Client: A tryptophan stands out in the largely helical site on my target, a TetR-like C-terminal domain-containing protein.

The target sequence is: MPLEGAGRAELMSSTVHWIAAKISEPGVGDAFAGVFSDAVSDPALREILSARLQDPYRLALQDALGEPESRVLFFIDVVVGTLLHRMGMTGEPMSDPDVAALVDMVLPHFTDALRPT

My starting 71-residue minibinder is: MRRRRSRSSRKRRRIFPSVKRKFNSLFLDFLKFLFDYFKKNSNDDDDDTEEKAEKLGKALKKQEDEVKKLQ

The predicted pose of the binder on its target:
């Protein structure tokens, strides 16, 4: 039951930085933003992305973090949504300092310090 | 007191090697989907779509190499 505070925080931080780095690869960010934009108006594409992309990552995170599904989905929403919003509004991936700030905003929400017993 | 060296702390994070391997394998599969998606939807006359597919092809090869390194 008790999570290793540092180990869990490291996994979450590493996950955010990993996602941000992959989206920043040349050609990947543009394609990601493009398929996301297409998915807004294409239910079949949304089903494909859920089944082929989000669900496998969600399951891997649930297994690694030991968190309920709803908390993992929210973590993914915040991280991926923020990164995509930056790209959608600016055409550029989030900068390293802003990724670090995103981590700082997200981590306390998932630690026991924010959830009194 | 030693200088703070964040490089070695992050680079030595073996705590999560199985998660890193899994994420990178899943990402390789996603890049293959993206490559096929944009290649299927490209017209040969559309230089922007062809450039996007070319960049994805390079990213795909880079990710294949990364997955091999993590094995």
């Amino acid at each position: 039951m008790p999570l290793e505070g540092a180990g869990r925080a490291e996994l979450m931080s590493s996950t955010v930085h990993w996602i941000a780095a992959k989206i920043s690869e040349p050609g990947v960010g543009d394609a990601f933003a493009g398929v996301f934009s297409d998915a807004v108006s294409d239910p079949a594409l949304r089903e494909i992305l859920s089944a082929r992309l989000q669900d496998p990552y969600r399951l891997a995170l649930q297994d690694a973090l030991g968190e309920p599904e709803s908390r993992v989905l929210f973590f993914i929403d915040v991280v991926v949504g923020t990164l995509l919003h930056r790209m959608g509004m600016t055409g550029e991936p989030m900068s390293d300092p802003d990724v670090a700030a995103l981590v700082d905003m997200v981590l306390p929400h998932f630690t026991d310090a924010l959830r009194p017993t | 007191m030693r200088r703070r060296r964040s490089r070695s702390s992050r680079k030595r994070r073996r705590i999560f090697p199985s998660v890193k391997r899994k994420f990178n394998s899943l990402f390789l599969d996603f890049l293959k989907f993206l490559f096929d998606y944009f290649k299927k939807n490209s017209n040969d006359d559309d230089d922007d779509t062809e450039e996007k597919a070319e960049k994805l092809g390079k990213a795909l090869k880079k990710q294949e190499d990364e997955v091999k390194k993590l094995q």

Consultant: That is target Trp18, which meets the binder's second helix, while the third helix reaches target Lys22 and Glu25. All structures and outcomes here are predictions, so experiments might disagree. Each round modifies the running best, initially your starting binder.

Client: Do F16E, F23M, N24D and K62I reduce binding?

Consultant: Yes, they reduce predicted binding. Binder position 16 loses target Gly7 and Leu11, position 23 loses Ala60 and Leu61, and the salt bridge to target Glu25 disappears. Binder Asp24 gains a salt bridge to target Lys22, apparently too little compensation.

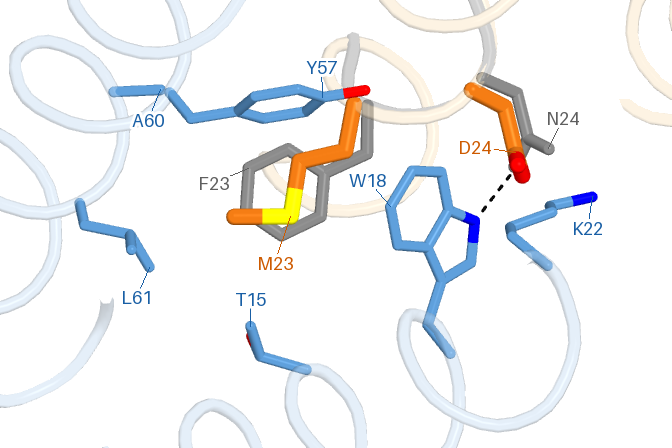
F23M and N24D near target Trp18, Lys22 and Tyr57, with old side chains gray, new ones orange and target residues blue. Only one of the repeated predictions is pictured each time, with dashes for its possible hydrogen bonds; a bond that most other predictions lack is treated as absent in the text.

Client: Is the binder worse after L26F, L34M and K62E?

Consultant: No, it is predicted to bind about the same. Binder Met34 adds target Ala31 and Phe32, but binder Glu62 faces target Glu25 with a like charge. These effects may cancel, and the starting design stays.

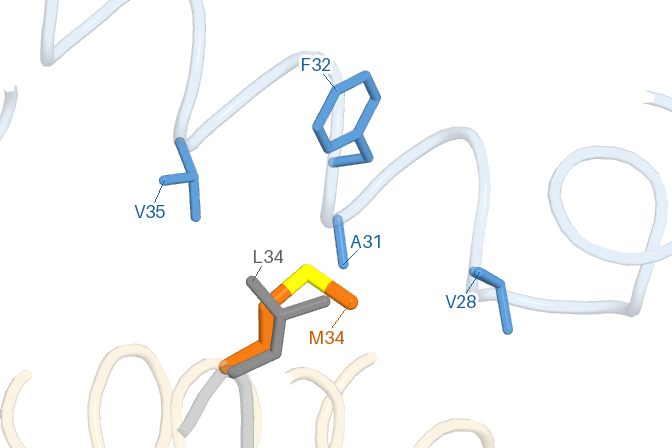
L34M near target Ala31, Phe32 and Val35.

Client: How would binding shift with R10E, F23Y, F27I and K55L?

Consultant: It is expected to weaken. Binder Tyr23 hydrogen-bonds to target Thr15 but loses Ala60 and Leu61. The smaller binder Ile27 gives up target Lys22 and Val28, so reduced packing may be responsible.

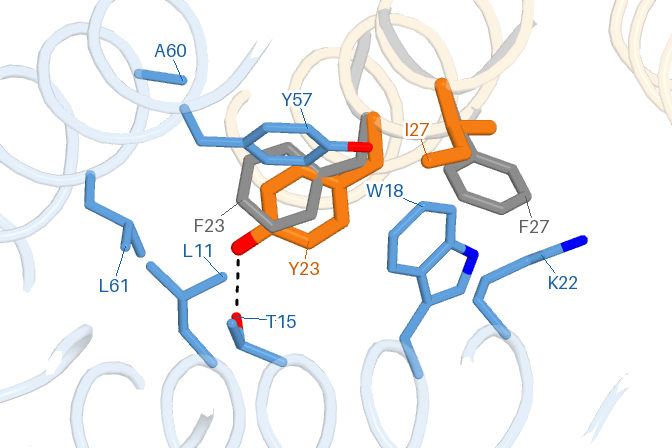
F23Y and F27I near target Thr15, Trp18 and Tyr57.

Client: Gain, loss or no change from L26R, L31V, F38Q and E66R?

Consultant: A predicted loss. Binder Val31 falls short of target Val28, and binder Gln38 only grazes target Ala31. Binder Arg66 pairs with target Glu25 but brings positive charge beside target Lys22, formerly a salt-bridge partner.

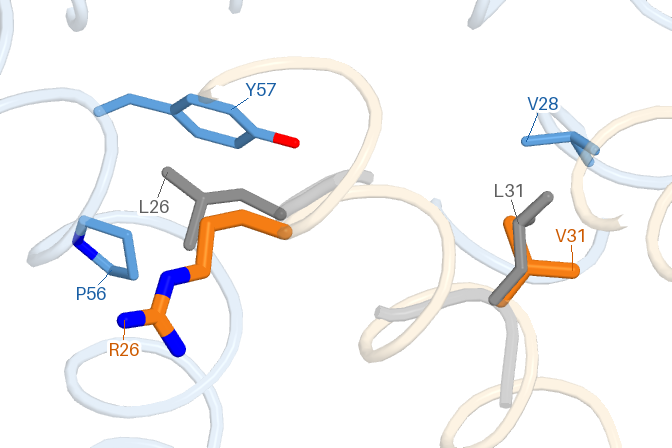
L26R and L31V near target Val28, Pro56 and Tyr57.

Client: Are L26Q, F30T, L31P and Q63D likely to make the binder stickier?

Consultant: No, it is predicted to be far less sticky. No reliable bound arrangement emerges, leaving no contacts to compare. Plausibly, proline disrupts the second helix, and threonine cannot replace the ring against target Phe32 and Leu53.

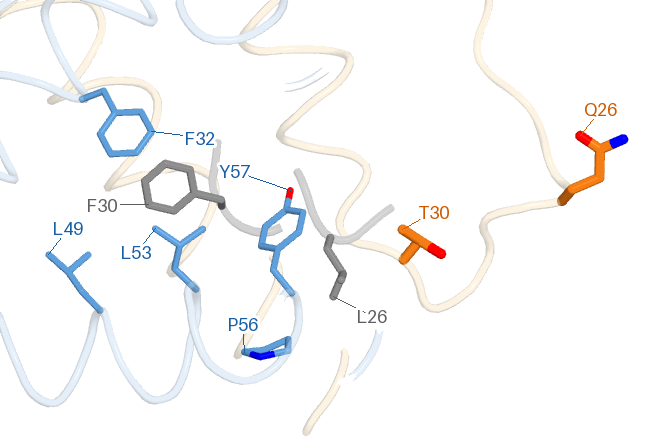
F30T and L26Q, overlaid on the earlier pose, near target Phe32, Leu53 and Tyr57.

Client: Do R13E, F23A, F38M and A59K reduce binding?

Consultant: Yes, predicted binding falls sharply. The binder cannot be placed with confidence. Alanine removes a ring lodged among target Thr15, Trp18 and Tyr57, possibly leaving a cavity, though the other substitutions may contribute.

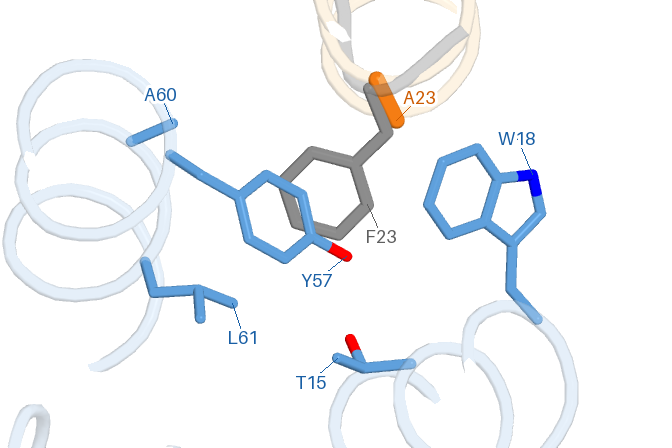
F23A near target Thr15, Trp18 and Tyr57.

Client: Is the binder worse after I15A, K20I, F27L and K52I?

Consultant: No, it is predicted to bind better, and becomes the running best. Binder Ile52 rests against target Asp30 and Ala31, where lysine hardly made contact. Binder Leu27 keeps target Trp18 and Lys22 but releases Val28, while binder Ala15 and Ile20 only brush the surface. Replacing lysines with nonpolar side chains may help, but no substitution is isolated.

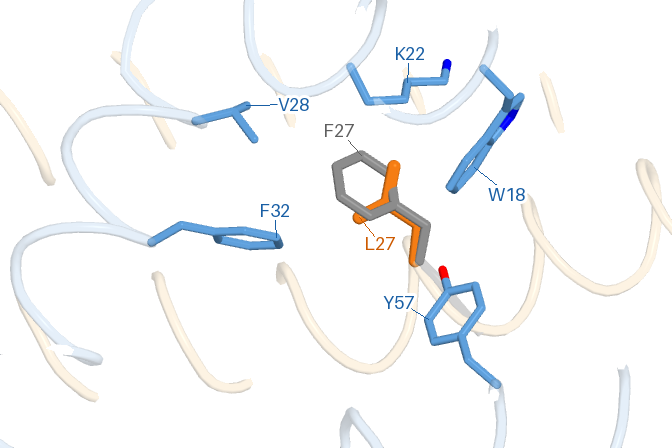
F27L near target Trp18, Lys22 and Val28.

Client: How would binding shift with V19L, F23M and F38Y?

Consultant: It is expected to strengthen, so all three carry forward. The longer binder Leu19 keeps target Leu11 and adds Ala60, Leu61 and Ala64. Binder Tyr38 hydrogen-bonds to the target backbone at Ala31 and Val35. Binder Met23 loses target Leu61, as in round one, but binder Leu19 now covers it, which may make methionine acceptable.

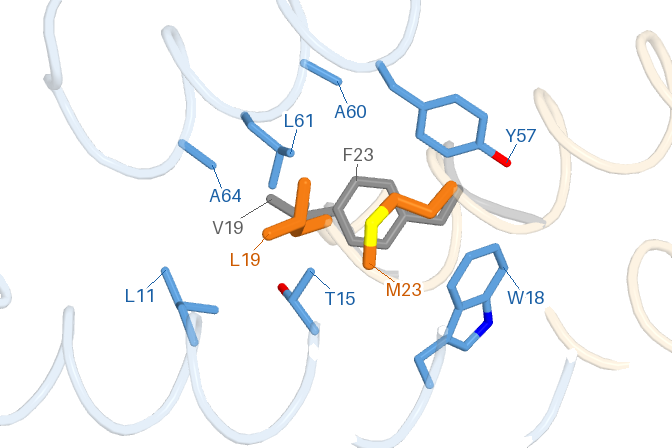
F23M and V19L near target Leu11, Trp18, Leu61 and Ala64.

Client: Gain, loss or no change from R12V, L26E and K55N?

Consultant: A computed loss, although binder Val12 picks up target Leu3. Binder Glu26 still lies against target Pro56 and Tyr57, where shielding a charge from water may be costly. Binder Asn55 largely withdraws from target Pro26 and Gly27.

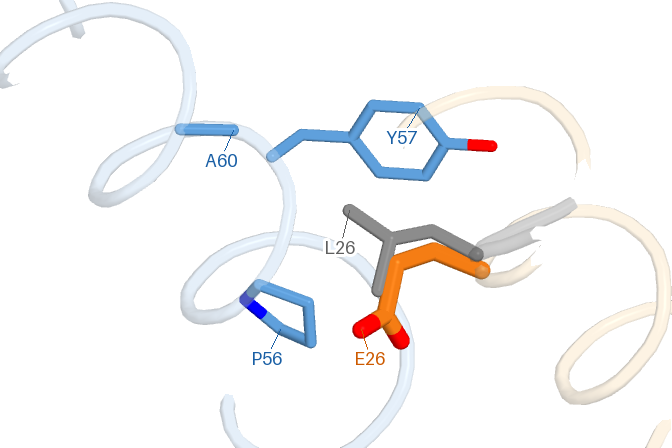
L26E near target Pro56 and Tyr57.

Client: Are M23K, L26M, L27F and F30N likely to make it stickier?

Consultant: No, much less sticky in the prediction. Binder Lys23 loses packing with target Thr15 and Tyr57, and binder Asn30 loses target Phe32 and Leu49. The binder shifts, and its Leu19 sheds most contacts. Polar side chains probably suit these greasy patches poorly.

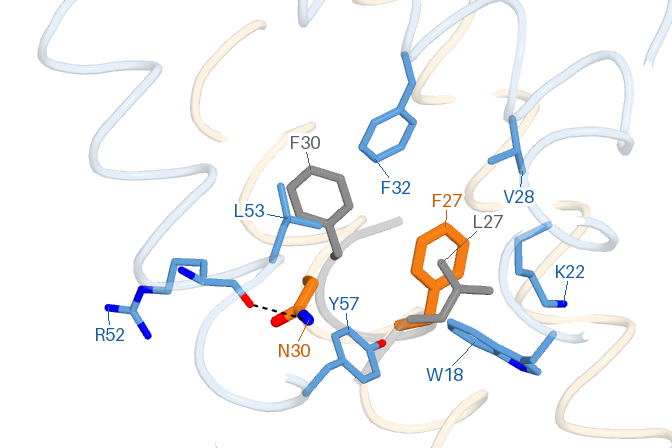
L27F and F30N near target Trp18, Phe32 and Arg52.

Client: Do L19E, I20T, L26H and E66L reduce binding?

Consultant: Yes, modelled binding drops greatly. Binder Glu19 abandons the hydrophobic patch around target Leu11 and Leu61, and binder Thr20 loses target Trp18. Uncharged binder Leu66 cannot keep the salt bridge to target Lys22.

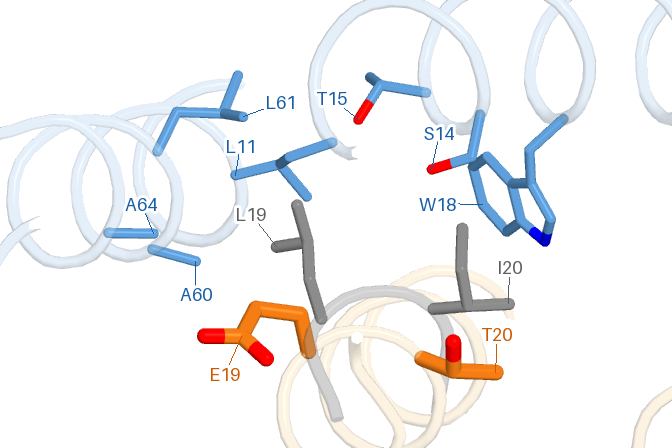
L19E and I20T near target Leu11, Trp18 and Leu61.

Client: Is it worse than the running best after L26S, L27Y, F33L and Y38N?

Consultant: Yes, it is predicted to bind far worse. Binder Ser26, Leu33 and Asn38 lose, respectively, target Pro56, Arg52 and the backbone hydrogen bonds at Ala31 and Val35. Binder Tyr27 adds hydrogen bonds to target Glu25 and the Lys22 backbone, seemingly too little to offset three smaller side chains.

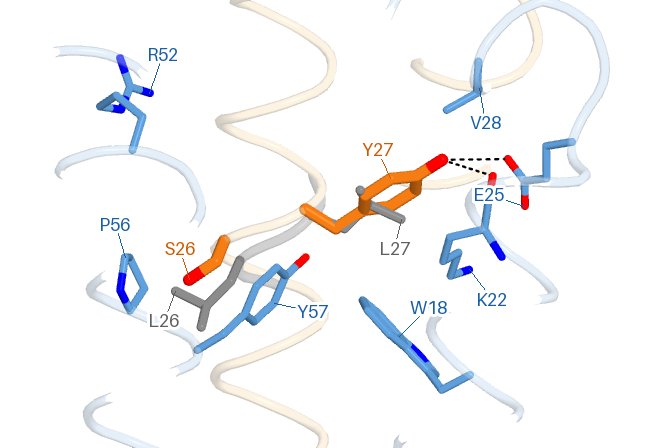
L27Y and L26S near target Lys22, Glu25 and Tyr57.

Client: How would binding shift with F30M, L31F, L56R and Q63L?

Consultant: It is expected to weaken severely. With no dependable placement, the cause is uncertain. The substitutions remove the ring beside target Phe32 and a hydrogen bond to target Lys22, and put a charge where leucine met target Ala31.

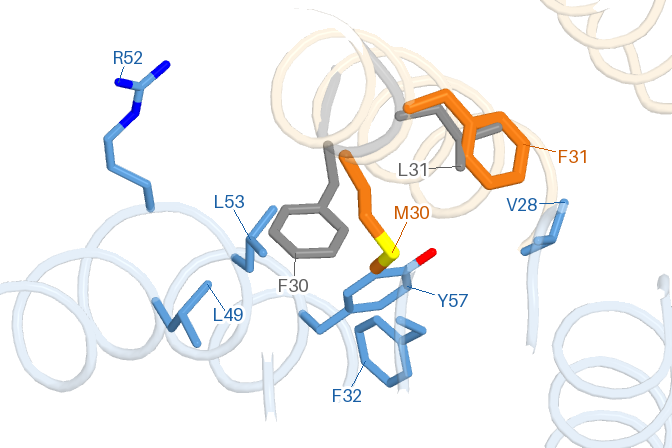
F30M and L31F near target Val28, Phe32 and Leu53.

Client: Gain, loss or no change from L19F, N24D and F30R?

Consultant: A large predicted loss. Binder Arg30 loses target Phe32 and Leu49, perhaps because charge fits poorly there, and the binder moves. Binder Phe19 misses target Ala64. As in round one, binder Asp24 pairs with target Lys22 without rescuing the design.

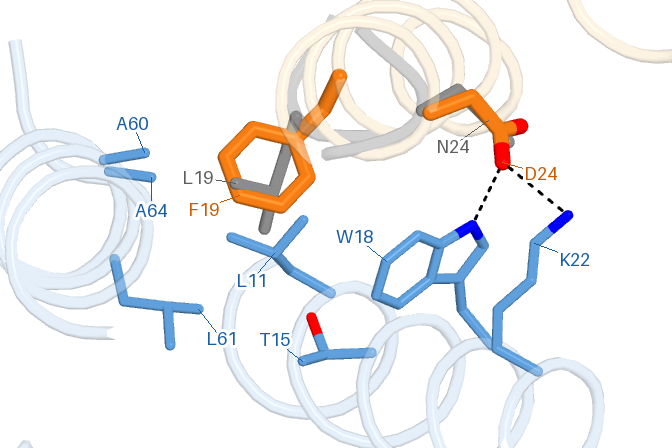
L19F and N24D near target Leu11, Trp18 and Lys22.

Client: Are L26A, Y37R, Q63R and E66R likely to make it stickier?

Consultant: No, it is computed to be far less sticky. Binder Arg37 trades target Val35, Leu45 and Asp38 for a salt bridge with Asp42. Binder positions 63 and 66 both release target Lys22, plausibly through charge repulsion, and the repositioned binder loses contacts with target Trp18.

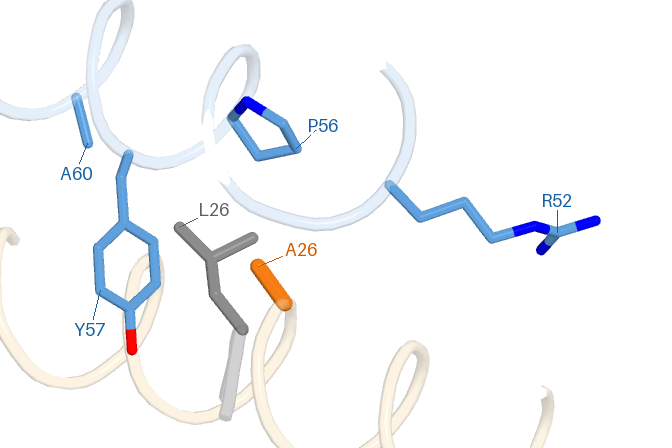
L26A near target Pro56 and Tyr57.

Client: Do L26V, L56S and Q63E reduce binding?

Consultant: Yes, they reduce predicted binding. Binder Val26 exchanges target Tyr57 for Leu53, and binder Ser56 loses target Ala31. Binder Glu63 turns a hydrogen bond with target Lys22 into a salt bridge, but the lost packing may matter more.

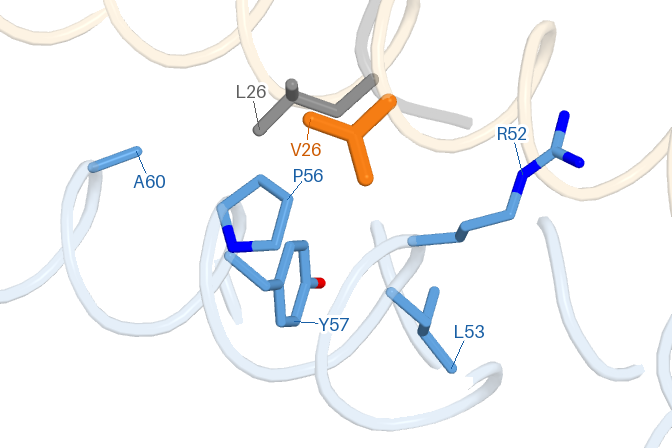
L26V near target Leu53, Pro56 and Tyr57.

Client: Which design is best overall?

Consultant: The round-eight design, carrying I15A, V19L, K20I, F23M, F27L, F38Y and K52I. It is predicted to bind better than the start, with a confidently modelled interface.

Its sequence is: MRRRRSRSSRKRRRAFPSLIRKMNSLLLDFLKFLFDYYKKNSNDDDDDTEEIAEKLGKALKKQEDEVKKLQ

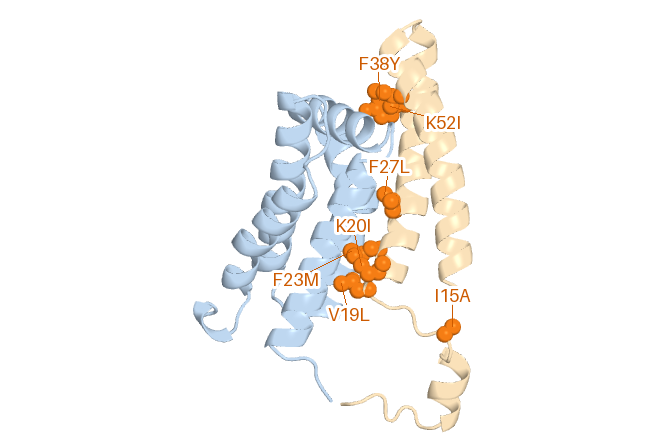
The final complex, with the target pale blue, the binder pale orange and changed side chains as orange spheres.

Client: What does this target want from a binder?

Consultant: The predictions favor a hydrophobic face on the second helix, though grouped substitutions leave individual contributions uncertain. Binder Leu19 covers the patch around target Leu61, while binder Ile20, Met23 and Leu27 surround target Trp18. Binder position 26 suits leucine, or perhaps phenylalanine, against target Pro56 and Tyr57. Binder Phe30 looks especially worth keeping, since every round replacing it fares far worse.

Around that face, they favor binder tyrosines at 37 and 38 for packing and hydrogen bonds, and aliphatic side chains at 52 and 56 against target Ala31. Binder Asn24, Gln63 and Glu66 supply polar partners for target Lys22, and binder Lys62 complements target Glu25.

They disfavor charged or small polar residues on the hydrophobic face, proline within that helix, positive charge near target Lys22, and giving up packing for an extra salt bridge.